The target is a cupin from Phycicoccus sp. Soil803.

Target sequence: MHRDLEVGEPVALTPLPVSTVQQGSPEAGSRKLAALGVAEVGLWEMTPGAATDVEVDEVFVVLRGDATVAFDDGESIELGPGSVVRLRAGDRTVWTVRETLRKIYIS

Starting minibinder: DLIKQLRAVIKGLKILKEVAEEMAEYYENAKANGDISDEKADEALENLEEIIEIIEEEIEAYKEELEAELAQ

This is the structural model for those sequences.
């Protein structure tokens, strides 16, 4: 267990919009860590379930969890601690989370 | 294996830091070339410096946890 790795407070979670949910009752949320400008770094979490999203330009590193992100072109990526992924604006995705996913991102 | 996971996270965070550094280089070059105003470039660079510091803090935190785990 990571002591002090919850450097900030936990990310506040709310139910994902019903129109995006494919499985379960996932909750998600984000918290910005760095100030505005041209880039943002933050934390994002999603609890178990499956939901769709439309992405923005982003690079993220998974800190914790177990999930699959699938793209409209049929590609999918298995996610676990240390996974590094680049998302491009407009990517249509499905996130299937099996253990609560926590990622740190730049977008 | 927790040690393997900690090493993977540290490696990923170092990659994320490199991304932030590449973004900063872009804005330095755009400023030098006159592609954006000095004010916009300086604001972006200040923002990216803060982002890099946050990522560095996360790397150090995971290194400390890795060291603690290895000492067991």
């Amino acid at each position: 267990m990571h002591r002090d790795l919850e450097v900030g407070e936990p990310v506040a979670l709310t139910p994902l919009p019903v129109s995006t949910v494919q499985q379960g009752s996932p909750e998600a949320g984000s918290r910005k860590l760095a100030a505005l400008g041209v880039a943002e770094v933050g934390l994002w979490e999603m609890t178990p379930g499956a939901a769709t999203d439309v992405e923005v330009d982003e690079v993220f590193v998974v800190l914790r969890g177990d999930a699959t992100v699938a793209f409209d072109d049929g590609e999918s990526i298995e996610l676990g601690p240390g996974s590094v992924v680049r998302l491009r604006a407009g990517d249509r995705t499905v996130w299937t989370v099996r253990e609560t996913l926590r990622k740190i991102y730049i977008s | 294996d927790l040690i393997k996971q900690l090493r993977a996270v540290i490696k990923g965070l170092k990659i994320l830091k490199e991304v932030a550094e590449e973004m900063a280089e872009y804005y330095e070059n755009a400023k030098a070339n006159g592609d954006i105003s000095d004010e916009k470039a300086d604001e972006a660079l200040e923002n990216l410096e803060e982002i890099i510091e946050i990522i560095e803090e996360e790397i150090e935190a995971y290194k400390e946890e890795l060291e603690a785990e290895l000492a067991q």

Every structure and every change in binding described here is computed rather than measured.

## Met23Pro

Benchmarked against the starting binder, our first reference, the Met23Pro variant ranks lower for predicted binding. Met23, in the binder's first helix, only grazes target Ala39 and Ile106, but with proline there the binder cannot be placed reliably. Proline lacks the backbone NH that a helix uses for hydrogen bonding, so a disturbed helix is the likely cause.

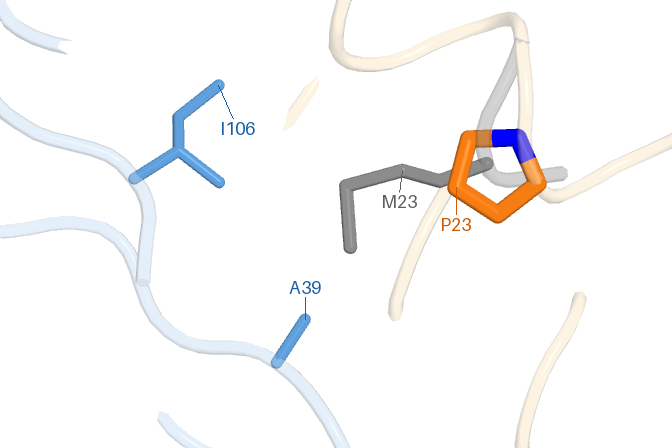
Met23Pro near target Ala39 and Ile106, with the old side chain in gray, the new one in orange and target residues in blue. Throughout, dashed lines are the polar contacts of just the one model drawn; the discussion ignores those that don't recur across predictions.

## Ala8Glu and Met23Asn

The predicted effect of Ala8Glu and Met23Asn on binding, judged against the reference, is a large reduction. Ala8 lightly touches target Pro81 and Gly82, Met23 borders nonpolar side chains, and the variant has no dependable pose. Polar groups may be costly in these spots, though neither edit can be blamed alone.

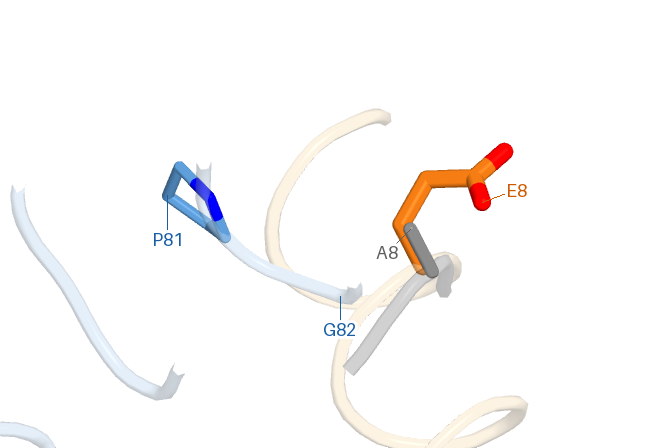
Ala8Glu beside target Pro81 and Gly82.

## Glu53Ser

Checked in silico, Glu53Ser looks like a binder upgrade. Neither side chain at this second-helix position keeps a steady hold on the target, so local contacts don't explain the gain. The effect may be indirect, since binder Glu58 now rests against target Val7. This variant becomes the reference.

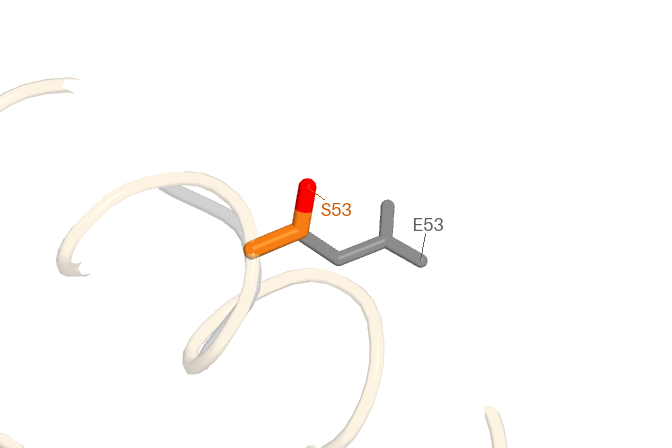
Glu53Ser, with no target residue close enough to draw.

## Leu48Tyr and Ile55Val

Introduce Leu48Tyr and Ile55Val and what you get is a steep decline in predicted binding. In the reference, Leu48 sits against target Val38 and Ile55 brushes target Ile106; the variant's placement is uncertain. One side chain grows while the other shrinks, and either change, or their combination, could upset the packing.

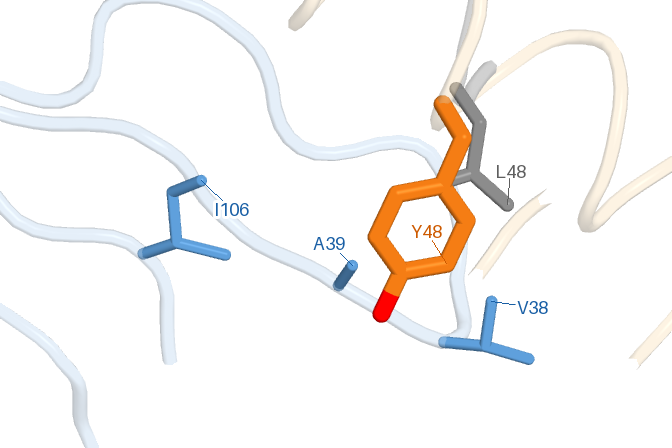
Leu48Tyr with target Val38, Ala39 and Ile106.

## Glu43Leu, Ile54Val and Ala61Tyr

The variant with Glu43Leu, Ile54Val and Ala61Tyr is expected to lose affinity for the target. Position 43 has no lasting contact before or after. The shorter Val54 keeps target Leu33 but trades Ala34 for Val41, and Tyr61 gives up alanine's contact with target Leu5. Binder Asn47 gains a hydrogen bond to the backbone of target Val38, which apparently does not make up for the altered packing.

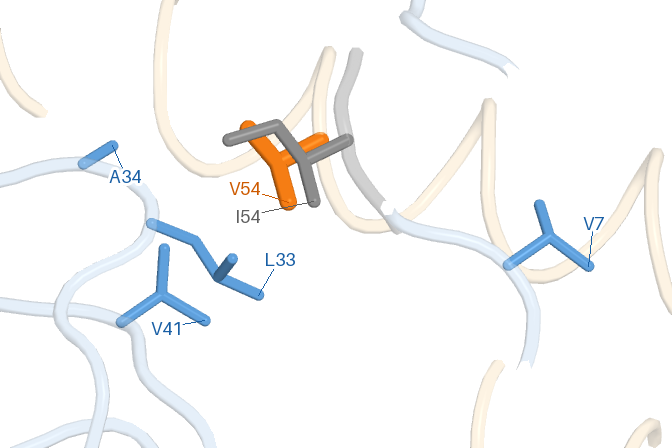
Ile54Val among target Val7, Leu33, Ala34 and Val41.

## Ile51Ala

The binder is changed by Ile51Ala, and what follows for modelled binding is severe impairment. Ile51 reaches from the second helix into a mostly nonpolar patch formed by target Ala34, Ala39, Glu40, Val41 and Ile106. With alanine, no convincing complex emerges. A lone methyl group probably leaves too much of this patch uncovered, which suggests that Ile51 is an anchor.

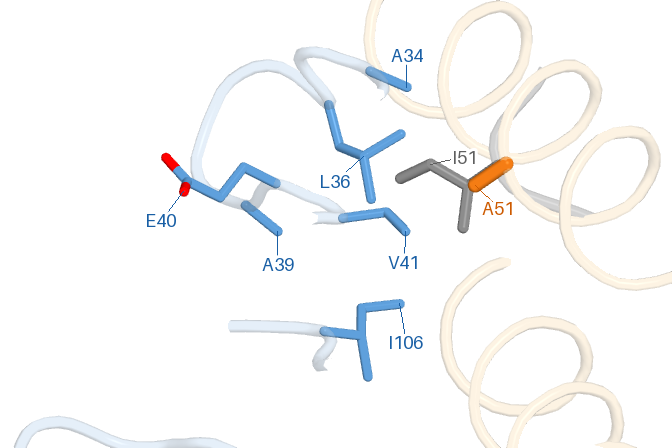
Ile51Ala facing target Ala34, Leu36, Ala39, Glu40, Val41 and Ile106.

## Asn47Ile and Glu64Gln

Set against the reference, the variant with Asn47Ile and Glu64Gln ranks lower for computed binding. Asn47 hydrogen-bonds to the target backbone at Ala35, Leu36 and Ala39. Isoleucine's side chain cannot form such bonds and simply leans on Leu36, while binder Ile54 loses target Ala34. Position 64 has no stable contact either way, making the edit at 47 the likelier cause.

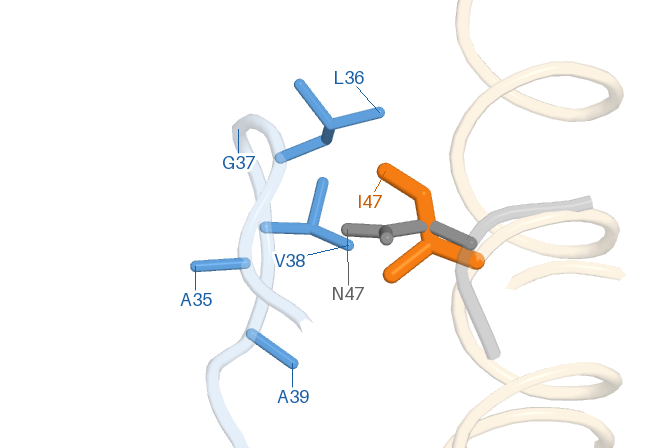
Asn47Ile alongside target Ala35, Leu36, Gly37, Val38 and Ala39.

## Gly12Tyr, Leu48Met and Glu65Thr

The computed effect of Gly12Tyr, Leu48Met and Glu65Thr on binding is a large reduction from the reference. Beforehand, Gly12 skims target Val61, Gly82 and Val84, Leu48 meets target Val38, and Glu65 just reaches target His2. Afterward there is no trustworthy pose. Glycine may allow a close approach that a tyrosine ring blocks, although that edit is not tested alone.

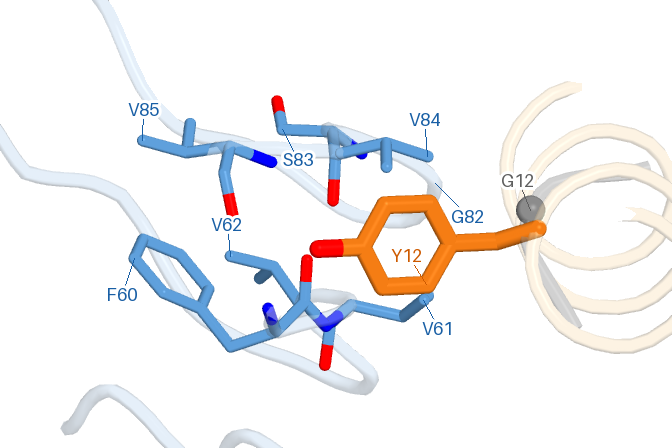
Gly12Tyr, laid onto the earlier design's pose, with target residues including Val61, Gly82 and Val84.

## Ala8Asn, Ile51Met and Glu57Val

In silico, the combination of Ala8Asn, Ile51Met and Glu57Val looks like a major downgrade. The new contacts are unknown because the binder's position is unresolved. Flexible methionine may fit the target patch around Val41 less well than branched isoleucine, and asparagine may crowd target Pro81 and Gly82. Glu57 has only a faint contact with target Leu5 to lose.

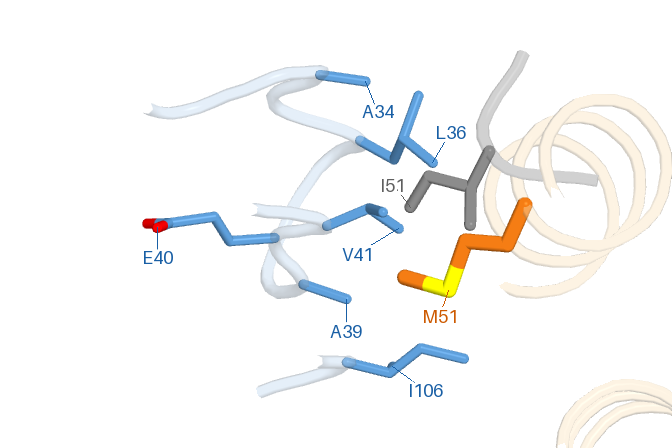
Ile51Met facing target Ala34, Leu36, Ala39, Glu40, Val41 and Ile106.

## Val9Met, Glu58Met and Ala61Phe

Introduce Val9Met, Glu58Met and Ala61Phe and you get a sharp decline in modelled binding. The original residues lie against target Pro81, Val7 and Leu5, respectively, and the variant finds no reliable arrangement. Adding nonpolar bulk is evidently not enough by itself, but the contacts can't say which edit hurts.

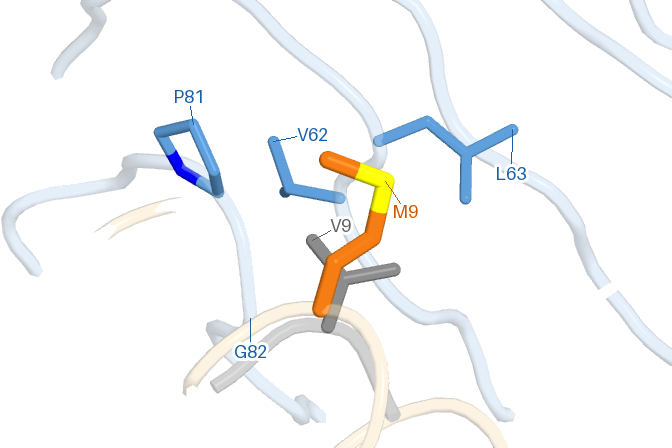
Val9Met near target Val62, Leu63, Pro81 and Gly82.

## Asn47Ser, Leu48Tyr and Glu57Gln

The variant with Asn47Ser, Leu48Tyr and Glu57Gln is predicted to gain a great deal of affinity. Ser47 nestles against target Leu36 in place of asparagine's hydrogen-bond network. Tyr48 meets target Ala39 where leucine meets Val38, and Gln57, like glutamate, only grazes target Leu5.

Leu48Tyr also appears in the much poorer variant with Ile55Val, so its company matters. Perhaps the smaller serine lets the ring settle against the target, or perhaps Ile55Val causes that earlier loss. All three edits carry forward into the new reference.

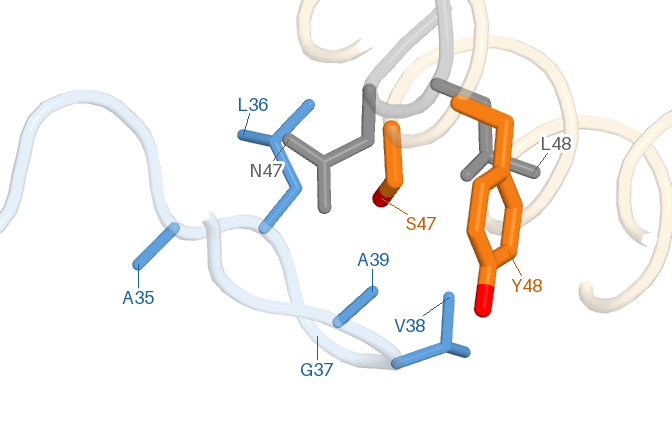
Asn47Ser and Leu48Tyr along target Ala35, Leu36, Gly37, Val38 and Ala39.

## Ala8Thr

The binder is changed by Ala8Thr, and the predicted result is a major impairment of binding. Threonine presses on target Gly82, which alanine hardly touches, while binder Val9 loses target Leu63 and binder Ala44 loses target Val38. The extra bulk plausibly nudges the binder out of place, which would also fit the variants with glutamate and asparagine here.

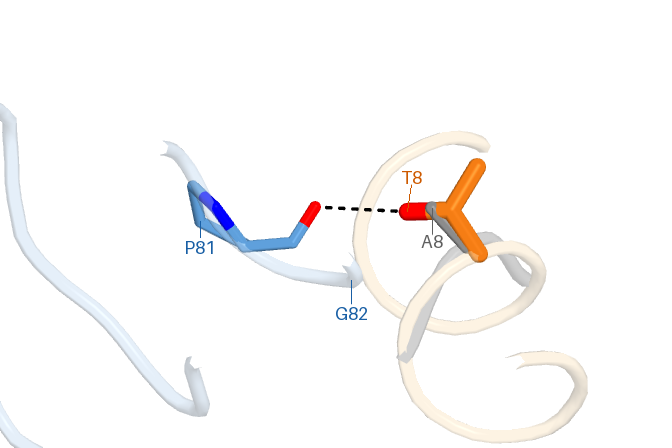
Ala8Thr beside target Pro81 and Gly82.

## Glu58Thr

Benchmarked against the reference, the Glu58Thr variant ranks higher for predicted binding. In that reference, Glu58 only brushes target Leu5 and Ile104, whereas threonine sits against target Val7. A short, uncharged side chain with a methyl group probably suits these nonpolar neighbors better than a carboxylate does. The edit joins the reference.

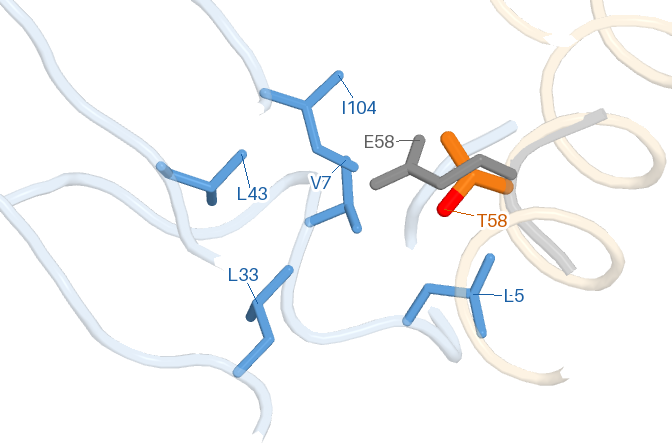
Glu58Thr among target Leu5, Val7, Leu33, Leu43 and Ile104.

## Glu50Val, Ile51Pro and Ala61Glu

Judged against the reference, the modelled effect of Glu50Val, Ile51Pro and Ala61Glu is a large reduction in binding. Val50 keeps target Ala34 but loses Leu36. Pro51 touches target Ala34 and Val41, giving up Ala39, Glu40 and Ile106.

Contacts do appear elsewhere: Glu61 meets target Leu5, and binder Tyr27 and Tyr48 reach target Val38. They don't compensate, most likely because proline both shortens the anchor and strains its helix.

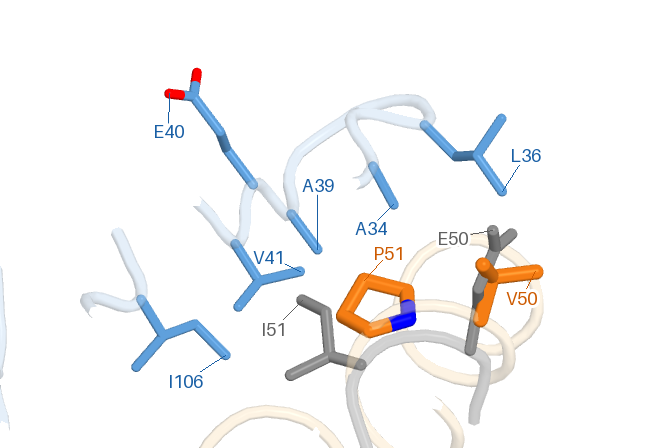
Ile51Pro and Glu50Val with target Ala34, Leu36, Ala39, Glu40, Val41 and Ile106.

## Glu43Leu

Checked in silico, Glu43Leu looks like a wash. Glutamate just reaches target Gly37, and leucine finds no steady partner. A nonpolar side chain presumably offers little when it has nothing to bury itself against. The reference stays as it is.

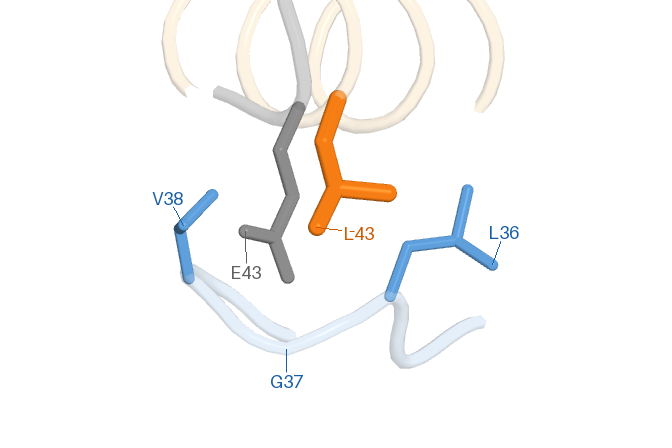
Glu43Leu near target Leu36, Gly37 and Val38.

## Glu46Lys

Introduce Glu46Lys and what you get is no real shift in predicted binding. Lysine lies against target Leu36, which glutamate only skims. Even with a reversed charge and a closer contact, little changes, suggesting a tolerant edge of the interface. The edit is not kept.

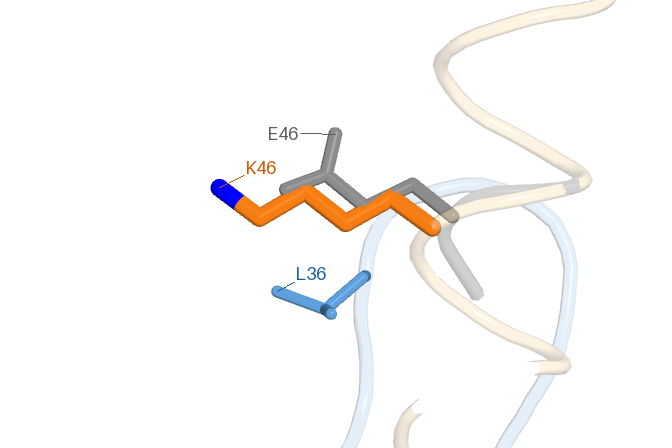
Glu46Lys beside target Leu36.

## Glu50Val and Ala61Tyr

The variant with Glu50Val and Ala61Tyr is expected to gain affinity. Ala61 scarcely reaches target Met1, while tyrosine spreads across target Val7 and Gly8. Val50 loses target Ala34 but keeps Leu36, now without a charge beside that nonpolar side chain. Binder Thr58 gains target Ile104, and binder Ser47 loses a hydrogen bond that it makes to the target's Leu36 backbone in the reference.

The added packing may outweigh those losses, though neither edit is isolated and both also occur in poorer variants. Both are kept.

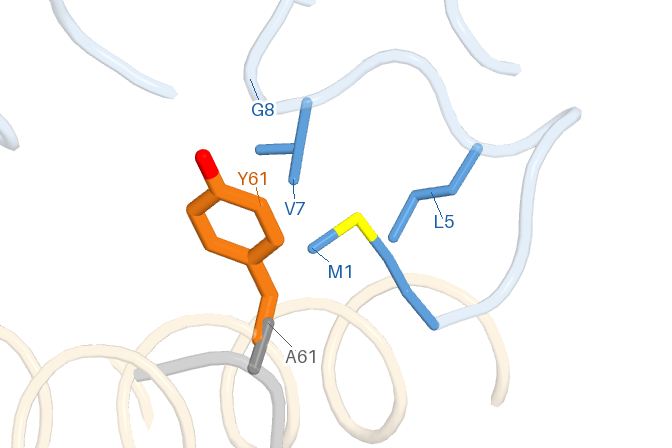
Ala61Tyr with target Met1, Leu5, Val7 and Gly8.

## What this target wants

That last variant is the best overall, with a confidently modelled interface and far better predicted binding than the start. It carries Asn47Ser, Leu48Tyr, Glu50Val, Glu53Ser, Glu57Gln, Glu58Thr and Ala61Tyr.

Final sequence: DLIKQLRAVIKGLKILKEVAEEMAEYYENAKANGDISDEKADEALESYEVIISIIEQTIEYYKEELEAELAQ

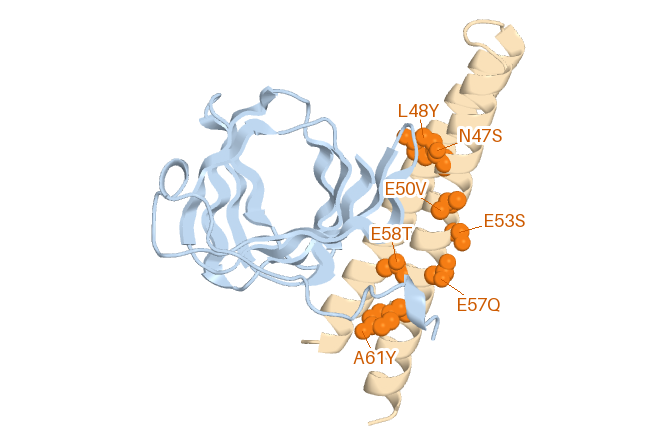
The final complex, with the target in pale blue, the binder in pale orange and side chains that differ from the start as orange spheres.

The predictions favor a largely nonpolar face spread over two helices. On the binder's first helix, Gln5 and Val9 meet target Pro81, while Ile15, Leu16 and Val19 together cover target Val59, Val61, Val84 and Ile106. On the second, the branched, nonpolar Ile51 anchors against target Ala39, Val41 and Ile106, supported by Ile54 on target Leu5, Leu33, Ala34 and Val41. Binder Ala44 and Tyr62 extend the face to target Val38 and Leu63.

Around that core, the predictions favor uncharged threonine at binder position 58 and, for unclear reasons, serine at 53. The other preferences come as sets: a small serine at 47 with an aromatic tyrosine at 48 and glutamine at 57, and valine at 50 with tyrosine at 61. Binder positions 43 and 46 seem indifferent to the swaps tried.

The predictions argue against enlarging binder Ala8, and probably Gly12, against shrinking Ile51, and against putting proline in either helix. A new contact is not enough on its own, especially if it costs the packing already in place.